Mutating a minibinder against an EF-Tu-like domain

The target, Translation elongation factor EFTu-like domain-containing protein from Gemmata obscuriglobus: MGEAVIGPCDQLPAGAELILTAEHVMRAKGTILVGRVECEVLRVGDRVVAVADRLICRGVAVAIERWMQTLDEVRRGDEVGVLVRGWADFPITPGTRLYRVPRPQDAEPGSESPDRVV

The starting design, a helical minibinder of 92 residues: SPEEERRKNLRLINIVIRFLLRAVKKGEADEETLENFQDFIVANFGEEPFDLFVRLLREEVKKEDLSPEQVEKVLNFIKKLKKKYKEKLAAQ

Predicted structure:
């Protein structure tokens, strides 16, 4: 069974940021979503969530490809393909929204030096 | 505009080539995966973008450091792809 759960859109993880809306989808030992990047930055290894029909599908961005380059990161405005492992059994189709899930913060800058003299 | 459409086609062609060759290099280009790429290409490329895809894929294969087995796999992919596309045109 995949890493999807049924849920409404308001059950996205806190701080989820839209990466792209898929213009095209390809299946290739995983799922490739093609679209224009709308987030500030996306990196290989980022945790991602797709909303497909009534499913929230969890995954990891394992590869990013664009014009003439394989990339570890891409930025807003790039037209890219994002490969996510799995999701073969889920209705990932054009129009599917792909979101980046924030990583746990190791420490906030202010909190890492509570004994720092101001 | 026709120029914007051409640039979008080039970007999509390149993305497809990149993922196809990645699959070949990683040993993930089994029959199902290759058929999925072919079906996508047949469904999404008109005749001009299709011809360009084939030409660019052949050029990219020469640039990549592929084994003879991997090259043969891509050449067989192209052969099957052209057959599928020809069948699509004949069915219209």
């Amino acid at each position: 069974m995949g890493e999807a759960v049924i849920g409404p859109c308001d059950q996205l993880p806190a701080g989820a940021e839209l990466i792209l809306t898929a213009e095209h989808v390809m299946r290739a030992k995983g799922t490739i979503l093609v679209g224009r990047v709308e987030c500030e930055v996306l990196r290989v290894g980022d945790r991602v969530v797709a909303v497909a029909d009534r499913l929230i599908c969890r995954g990891v961005a394992v590869a990013i490809e664009r014009w003439m380059q394989t990339l570890d990161e891409v930025r807003r405005g790039d037209e890219v393909g994002v490969l996510v492992r799995g999701w073969a059994d889920f209705p990932i189709t054009p129009g599917t929204r792909l979101y980046r899930v924030p990583r746990p913060q190791d420490a906030e800058p202010g909190s890492e030096s509570p004994d720092r003299v101001v | 505009s026709p120029e914007e459409e051409r640039r979008k086609n080039l970007r999509l062609i390149n993305i497809v080539i990149r993922f196809l060759l990645r699959a070949v290099k990683k040993g993930e280009a089994d029959e199902e995966t290759l058929e999925n790429f072919q079906d996508f290409i047949v469904a999404n490329f008109g005749e001009e973008p299709f011809d360009l895809f084939v030409r660019l894929l052949r050029e990219e294969v020469k640039k990549e450091d592929l084994s003879p087995e991997q090259v043969e796999k891509v050449l067989n992919f192209i052969k099957k792809l052209k057959k599928k596309y020809k069948e699509k045109l004949a069915a219209q």

The site on the target spans strands carrying His24, Met26, Ile32, Val34, Glu65 and residues Glu79 to Leu83, plus loops carrying Ala28, Lys29, Trp67, Met68 and Arg85. The binder meets it mainly with its first two helices. All structures and binding outcomes here come from computation, not measurement. Each step mutates the running best.

What does R18G+E60R do? Binder Arg18 forms a salt bridge with target Glu65 and a hydrogen bond to Thr70, while binder Glu60 has no steady contact. Predicted binding is improved, and this becomes the running best. Gly18 only grazes Glu65, but Arg60 reaches target Met68. The salt bridge appears dispensable, though either mutation could explain the gain.

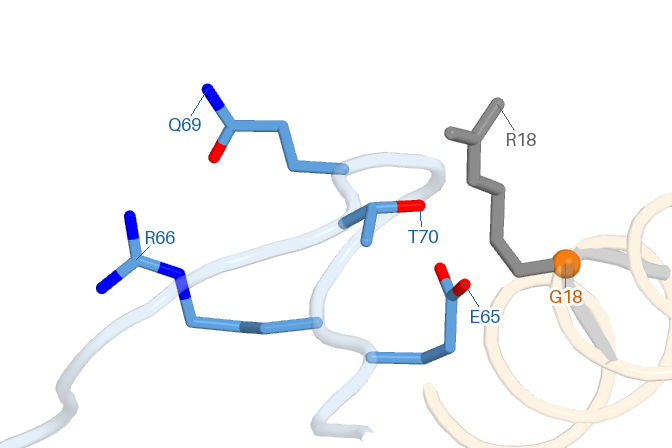
R18G beside target Glu65, Arg66, Gln69 and Thr70, with the old side chain gray, the new one orange and target residues blue. Each close-up shows one of several predicted models, with close polar atoms joined by dashes; some don't hold up in repeat predictions, and the text doesn't count them.

How does F19I+R60M fare? Binder Phe19 lies against target Ile32, Glu65, Gly81 and Leu83, and Arg60 against target Met68. The pair ranks far worse. Met60 keeps its partner, whereas Ile19 loses Gly81 and Leu83. A branched side chain may cover this patch less well than a flat ring, but neither mutation is tested alone.

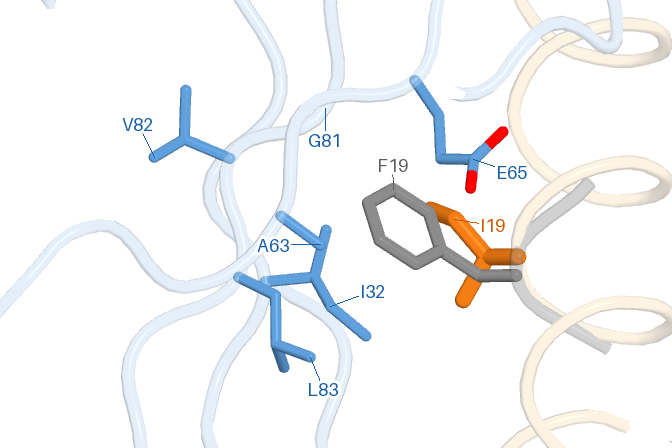
F19I near target Ile32, Glu65, Gly81 and Leu83.

What happens with I15P? Binder Ile15 rests on target Val34 and Val80. Computed binding goes down sharply. Pro15 leaves both valines and only brushes target Glu65 and Gly81. The likely cost is lost hydrophobic packing, and proline may also distort the first helix.

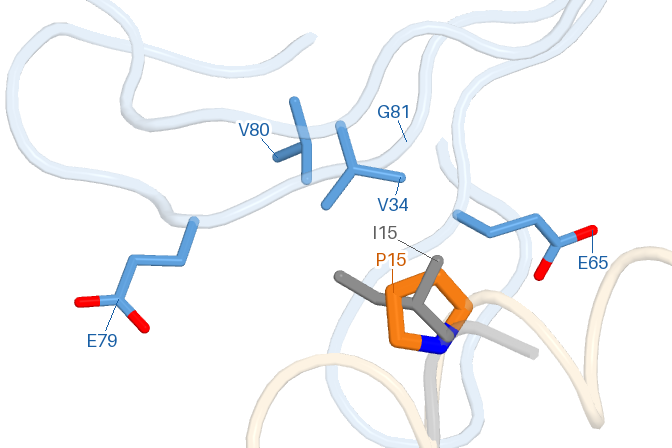
I15P among target Val34, Glu65, Val80 and Gly81.

What about F40L, in the second helix? Binder Phe40 covers target His24, Val25 and Met26. Predicted affinity is much lower. Leu40 retains only Met26, suggesting that hydrophobicity is not enough without the ring's reach toward His24.

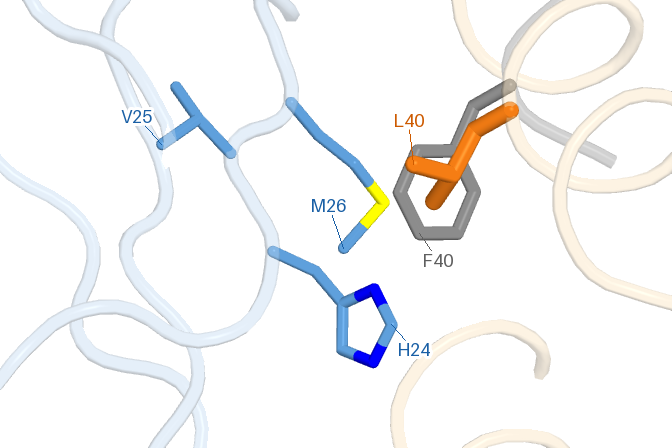
F40L beside target His24, Val25 and Met26.

Where does R11H+F19W+F40Y lead? Binder Arg11 forms a salt bridge with target Glu79, Phe19 sits on the target's Ile32 and Leu83 patch, and Phe40 spans target His24 to Met26. Predicted binding is greatly reduced. His11 trades Glu79 for target Trp67, Trp19 adds target Ala63, and Tyr40 hydrogen-bonds to His24. However, binder Leu12 loses target Val34 and Ile15 loses Val80. The larger rings may unseat their neighbors, though the three effects cannot be separated.

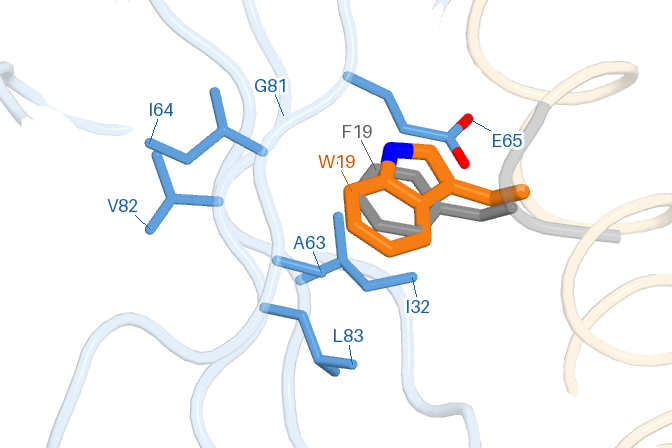
F19W near target Ile32, Ala63, Glu65 and Leu83.

What follows from N14G? Binder Asn14 leans on target Trp67 and Met68. The design ranks better and becomes the running best. Gly14 makes a backbone-to-backbone hydrogen bond with Met68, binder Ile17 and Leu56 gain contact with that methionine, and Arg60 hydrogen-bonds to its backbone. Removing the side chain probably lets the target loop settle closer.

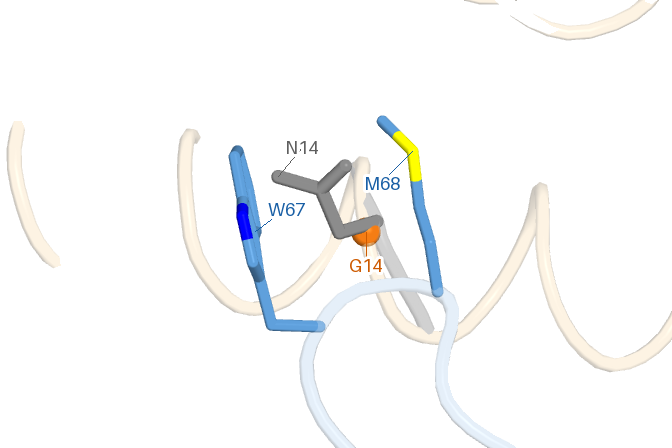
N14G next to target Trp67 and Met68.

How does G18H+F40L compare? Binder Gly18 lightly touches target Glu65 and Met68, and Phe40 contacts target His24 and Met26. Computed binding falls steeply. His18 hydrogen-bonds to Glu65 and the Met68 backbone, but binder Gly14, Ile17 and Leu56 lose their hold on Met68. Leu40 again misses His24. F40L was costly alone, so the share due to His18 is uncertain.

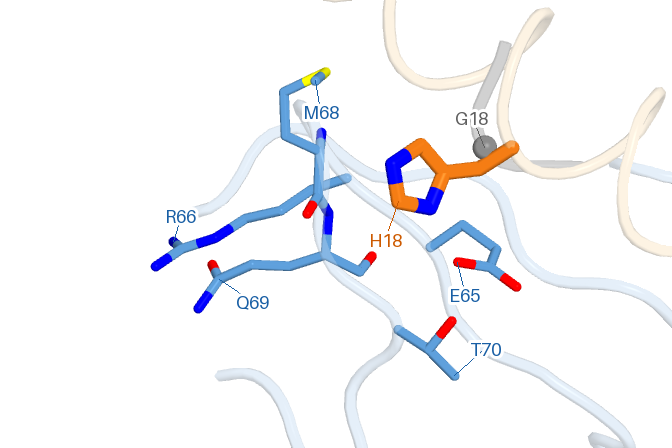
G18H near target Glu65, Met68 and Gln69.

What is the effect of I15F+F37D? Binder Ile15 sits on target Val34 and Val80, and Phe37 on target Met26 and Ala28. The result ranks far worse. No reliable bound arrangement emerges, so there are no contacts to interpret. Crowding the valines or putting a charge against a nonpolar surface could each be responsible.

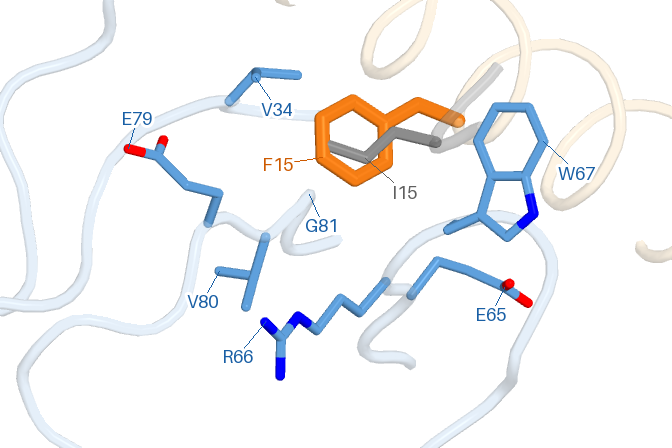
I15F with target Val34, Glu65 and Val80.

What comes of L10E+I15Y+F40W? Binder Leu10 skims target Trp67, Ile15 meets the target's two valines, and Phe40 meets target His24 and Met26. Predicted affinity is lower. Glu10 lies against Trp67, Tyr15 hydrogen-bonds to the backbone of target Glu79 and Val80, and Trp40 to that of target Val25. Meanwhile, binder Gly14 and Asn36 lose their hydrogen bonds to target Met68 and Arg27, and Phe37 loses Met26. The added bulk may displace established contacts.

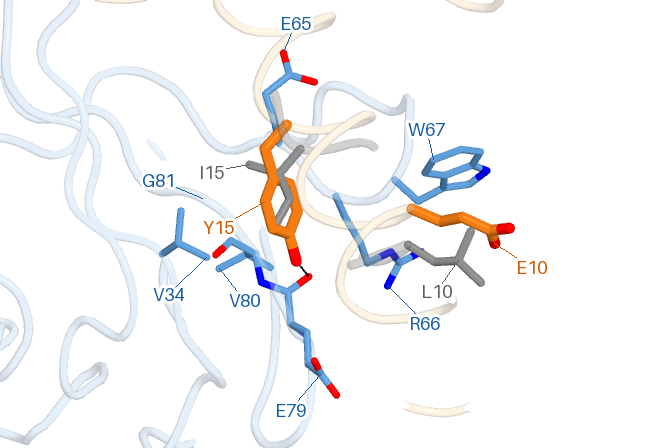
I15Y and L10E near target Val34, Trp67, Glu79 and Val80.

What does N44R bring? Binder Asn44 hydrogen-bonds to target His24. Predicted binding is essentially unchanged, and the running best stays. Arg44 hardly reaches His24, while binder Leu10 gains contact with target Trp67. The lost hydrogen bond seems to contribute little.

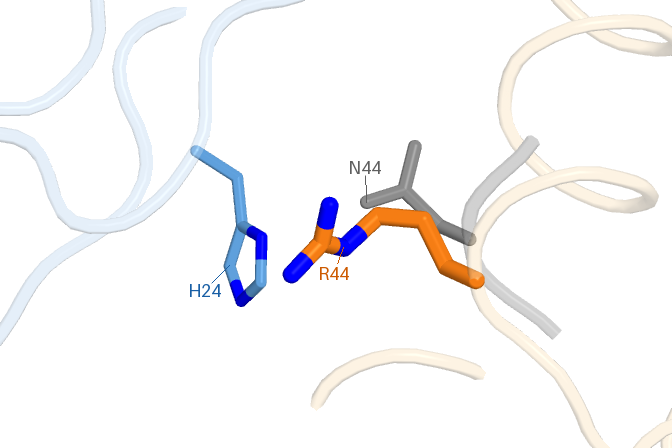
N44R beside target His24.

How does I15F+F37M+F40N turn out? Binder Ile15 contacts target Val34 and Val80, while Phe37 and Phe40 flank target Met26. Computed binding goes far down. The complex cannot be modelled with confidence, plausibly because several hydrophobic contacts are disturbed together.

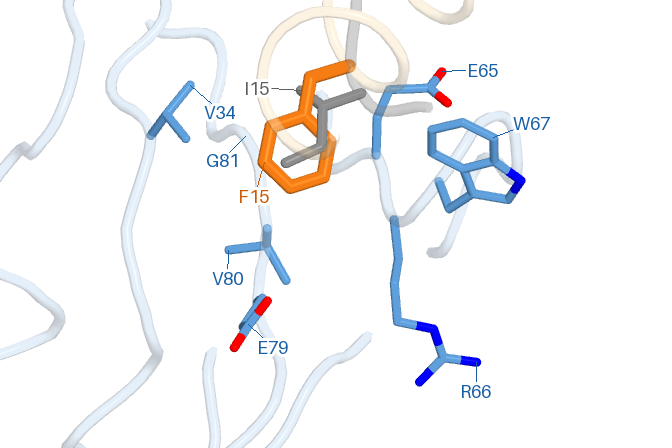
I15F near target Val34, Glu79 and Val80.

And the charge reversal E72K? Binder Glu72, in the fourth helix, makes no lasting contact with the target. The design ranks about the same and is not kept. Lys72 makes none either, so the position is probably too remote to matter.

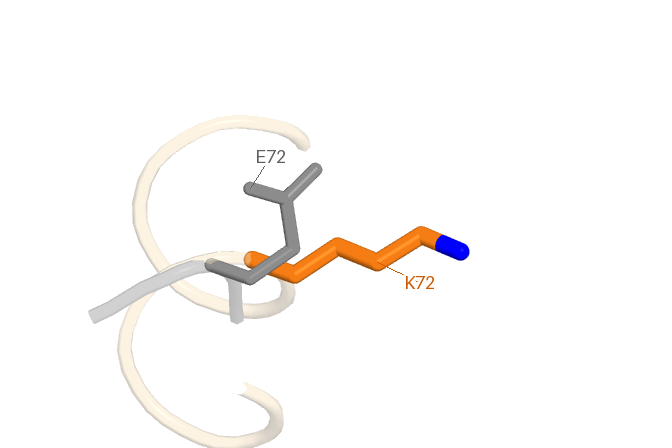
E72K, with no target residue close enough to draw.

What happens under L10E+F37L+F40V? Binder Leu10 grazes target Trp67, Phe37 touches target Met26 and Ala28, and Phe40 touches His24 and Met26. Predicted binding is strongly reduced. Glu10 still grazes Trp67, but Leu37 and Val40 keep only Met26. Smaller side chains likely leave this strand poorly covered, as with F40L, although no single mutation can be blamed.

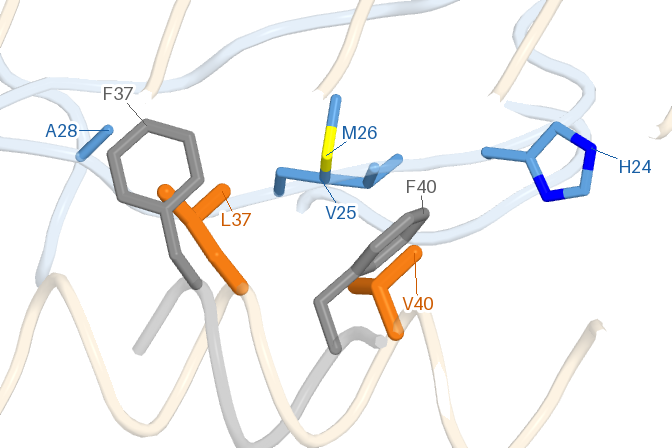
F40V and F37L beside target His24, Met26 and Ala28.

How does T33V do? Binder Thr33 rests against target Ala28. Predicted affinity stays about level, so the mutation is not carried forward. The similarly sized Val33 adds target Lys29, while binder Leu12 loses target Val34. The threonine hydroxyl appears unnecessary here.

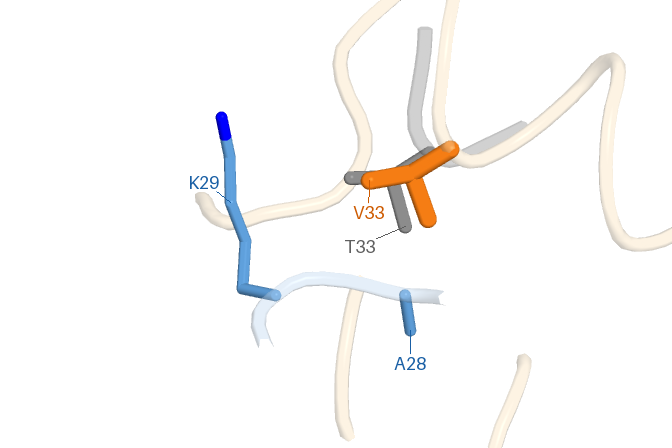
T33V next to target Ala28 and Lys29.

What does I15Y do alone? Binder Ile15 again starts on target Val34 and Val80. It ranks worse. Tyr15 keeps both, extends to target Glu65 and Arg66, and repeats its hydrogen bonds to the Glu79 and Val80 backbone. Yet binder Leu12 loses Val34, and Gly14 and Leu56 lose their links to target Met68. The ring seems to gain contacts at its neighbors' expense, which could also explain the decline with L10E+I15Y+F40W.

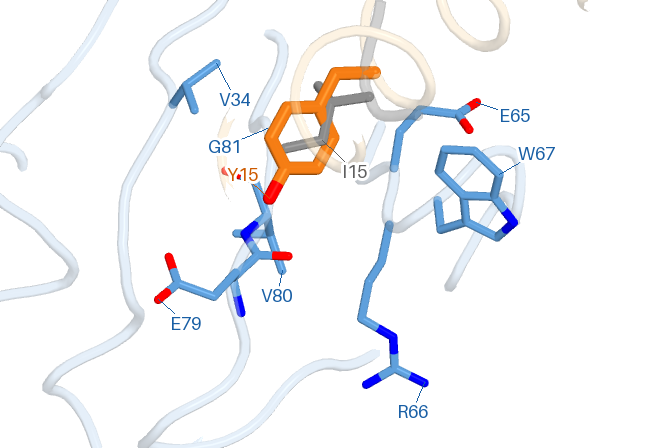
I15Y among target Val34, Glu65, Arg66, Glu79 and Val80.

Where does R11A+R22L+N44R land? Binder Arg11 pairs with target Glu79, Arg22 lies against target Ala63, and Asn44 hydrogen-bonds to target His24. Computed binding goes up, making this the running best. Ala11 touches Glu79 without a salt bridge, Leu22 brushes target Ala63, Glu65 and Thr70, and Arg44 grazes His24. Binder Ile15 gains Glu79 and Leu10 gains target Trp67, although binder Lys26 now sits near the like-charged target Arg85. N44R was neutral alone, which points toward the other mutations, but the contacts do not clearly explain the gain.

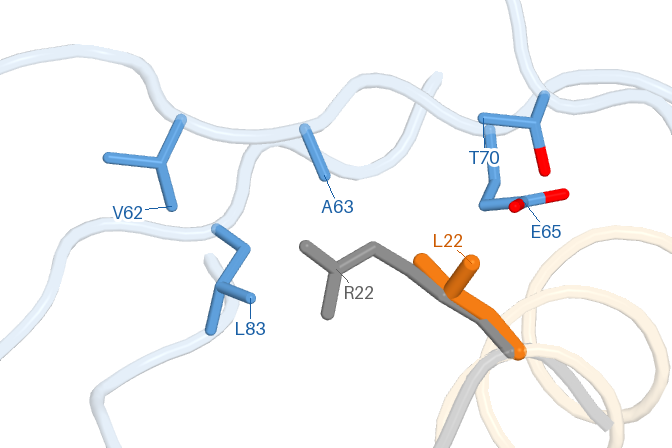
R22L near target Ala63, Glu65 and Thr70.

The best design overall carries R11A+N14G+R18G+R22L+N44R+E60R. It ranks far better than the start, and its interface is predicted with confidence.

Its sequence: SPEEERRKNLALIGIVIGFLLLAVKKGEADEETLENFQDFIVARFGEEPFDLFVRLLRERVKKEDLSPEQVEKVLNFIKKLKKKYKEKLAAQ

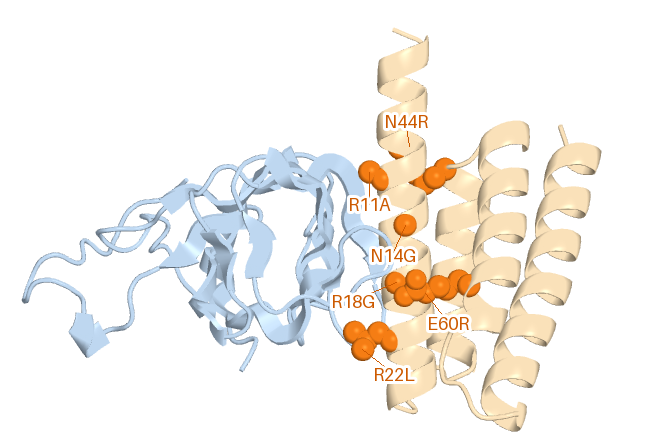
The final complex, with the target pale blue, the binder pale orange and side chains that differ from the start as orange spheres.

What does this target want from a binder? The predictions favor closely fitted hydrophobic side chains along its strands: Ile15 on target Val34 and Val80, Phe19 on target Ile32 and Leu83, and Phe37 and Phe40 around target Met26. Evidence is most direct at binder positions 15 and 40, since 19 and 37 change only in combinations.

They also favor glycine at binder position 14, leaving room for target Met68 to meet binder Ile17, Leu56 and Arg60. Shorter, uncharged residues at binder positions 11, 18 and 22 appear in improved designs, without individual credit. Salt bridges from binder Lys8, Glu28 and Asp30 to target Glu23, Arg85 and Lys29, respectively, are present at start and finish but untested.

The predictions argue against proline or large rings at binder position 15, smaller side chains at 40, and adding hydrogen bonds at the cost of the fit around target Met68.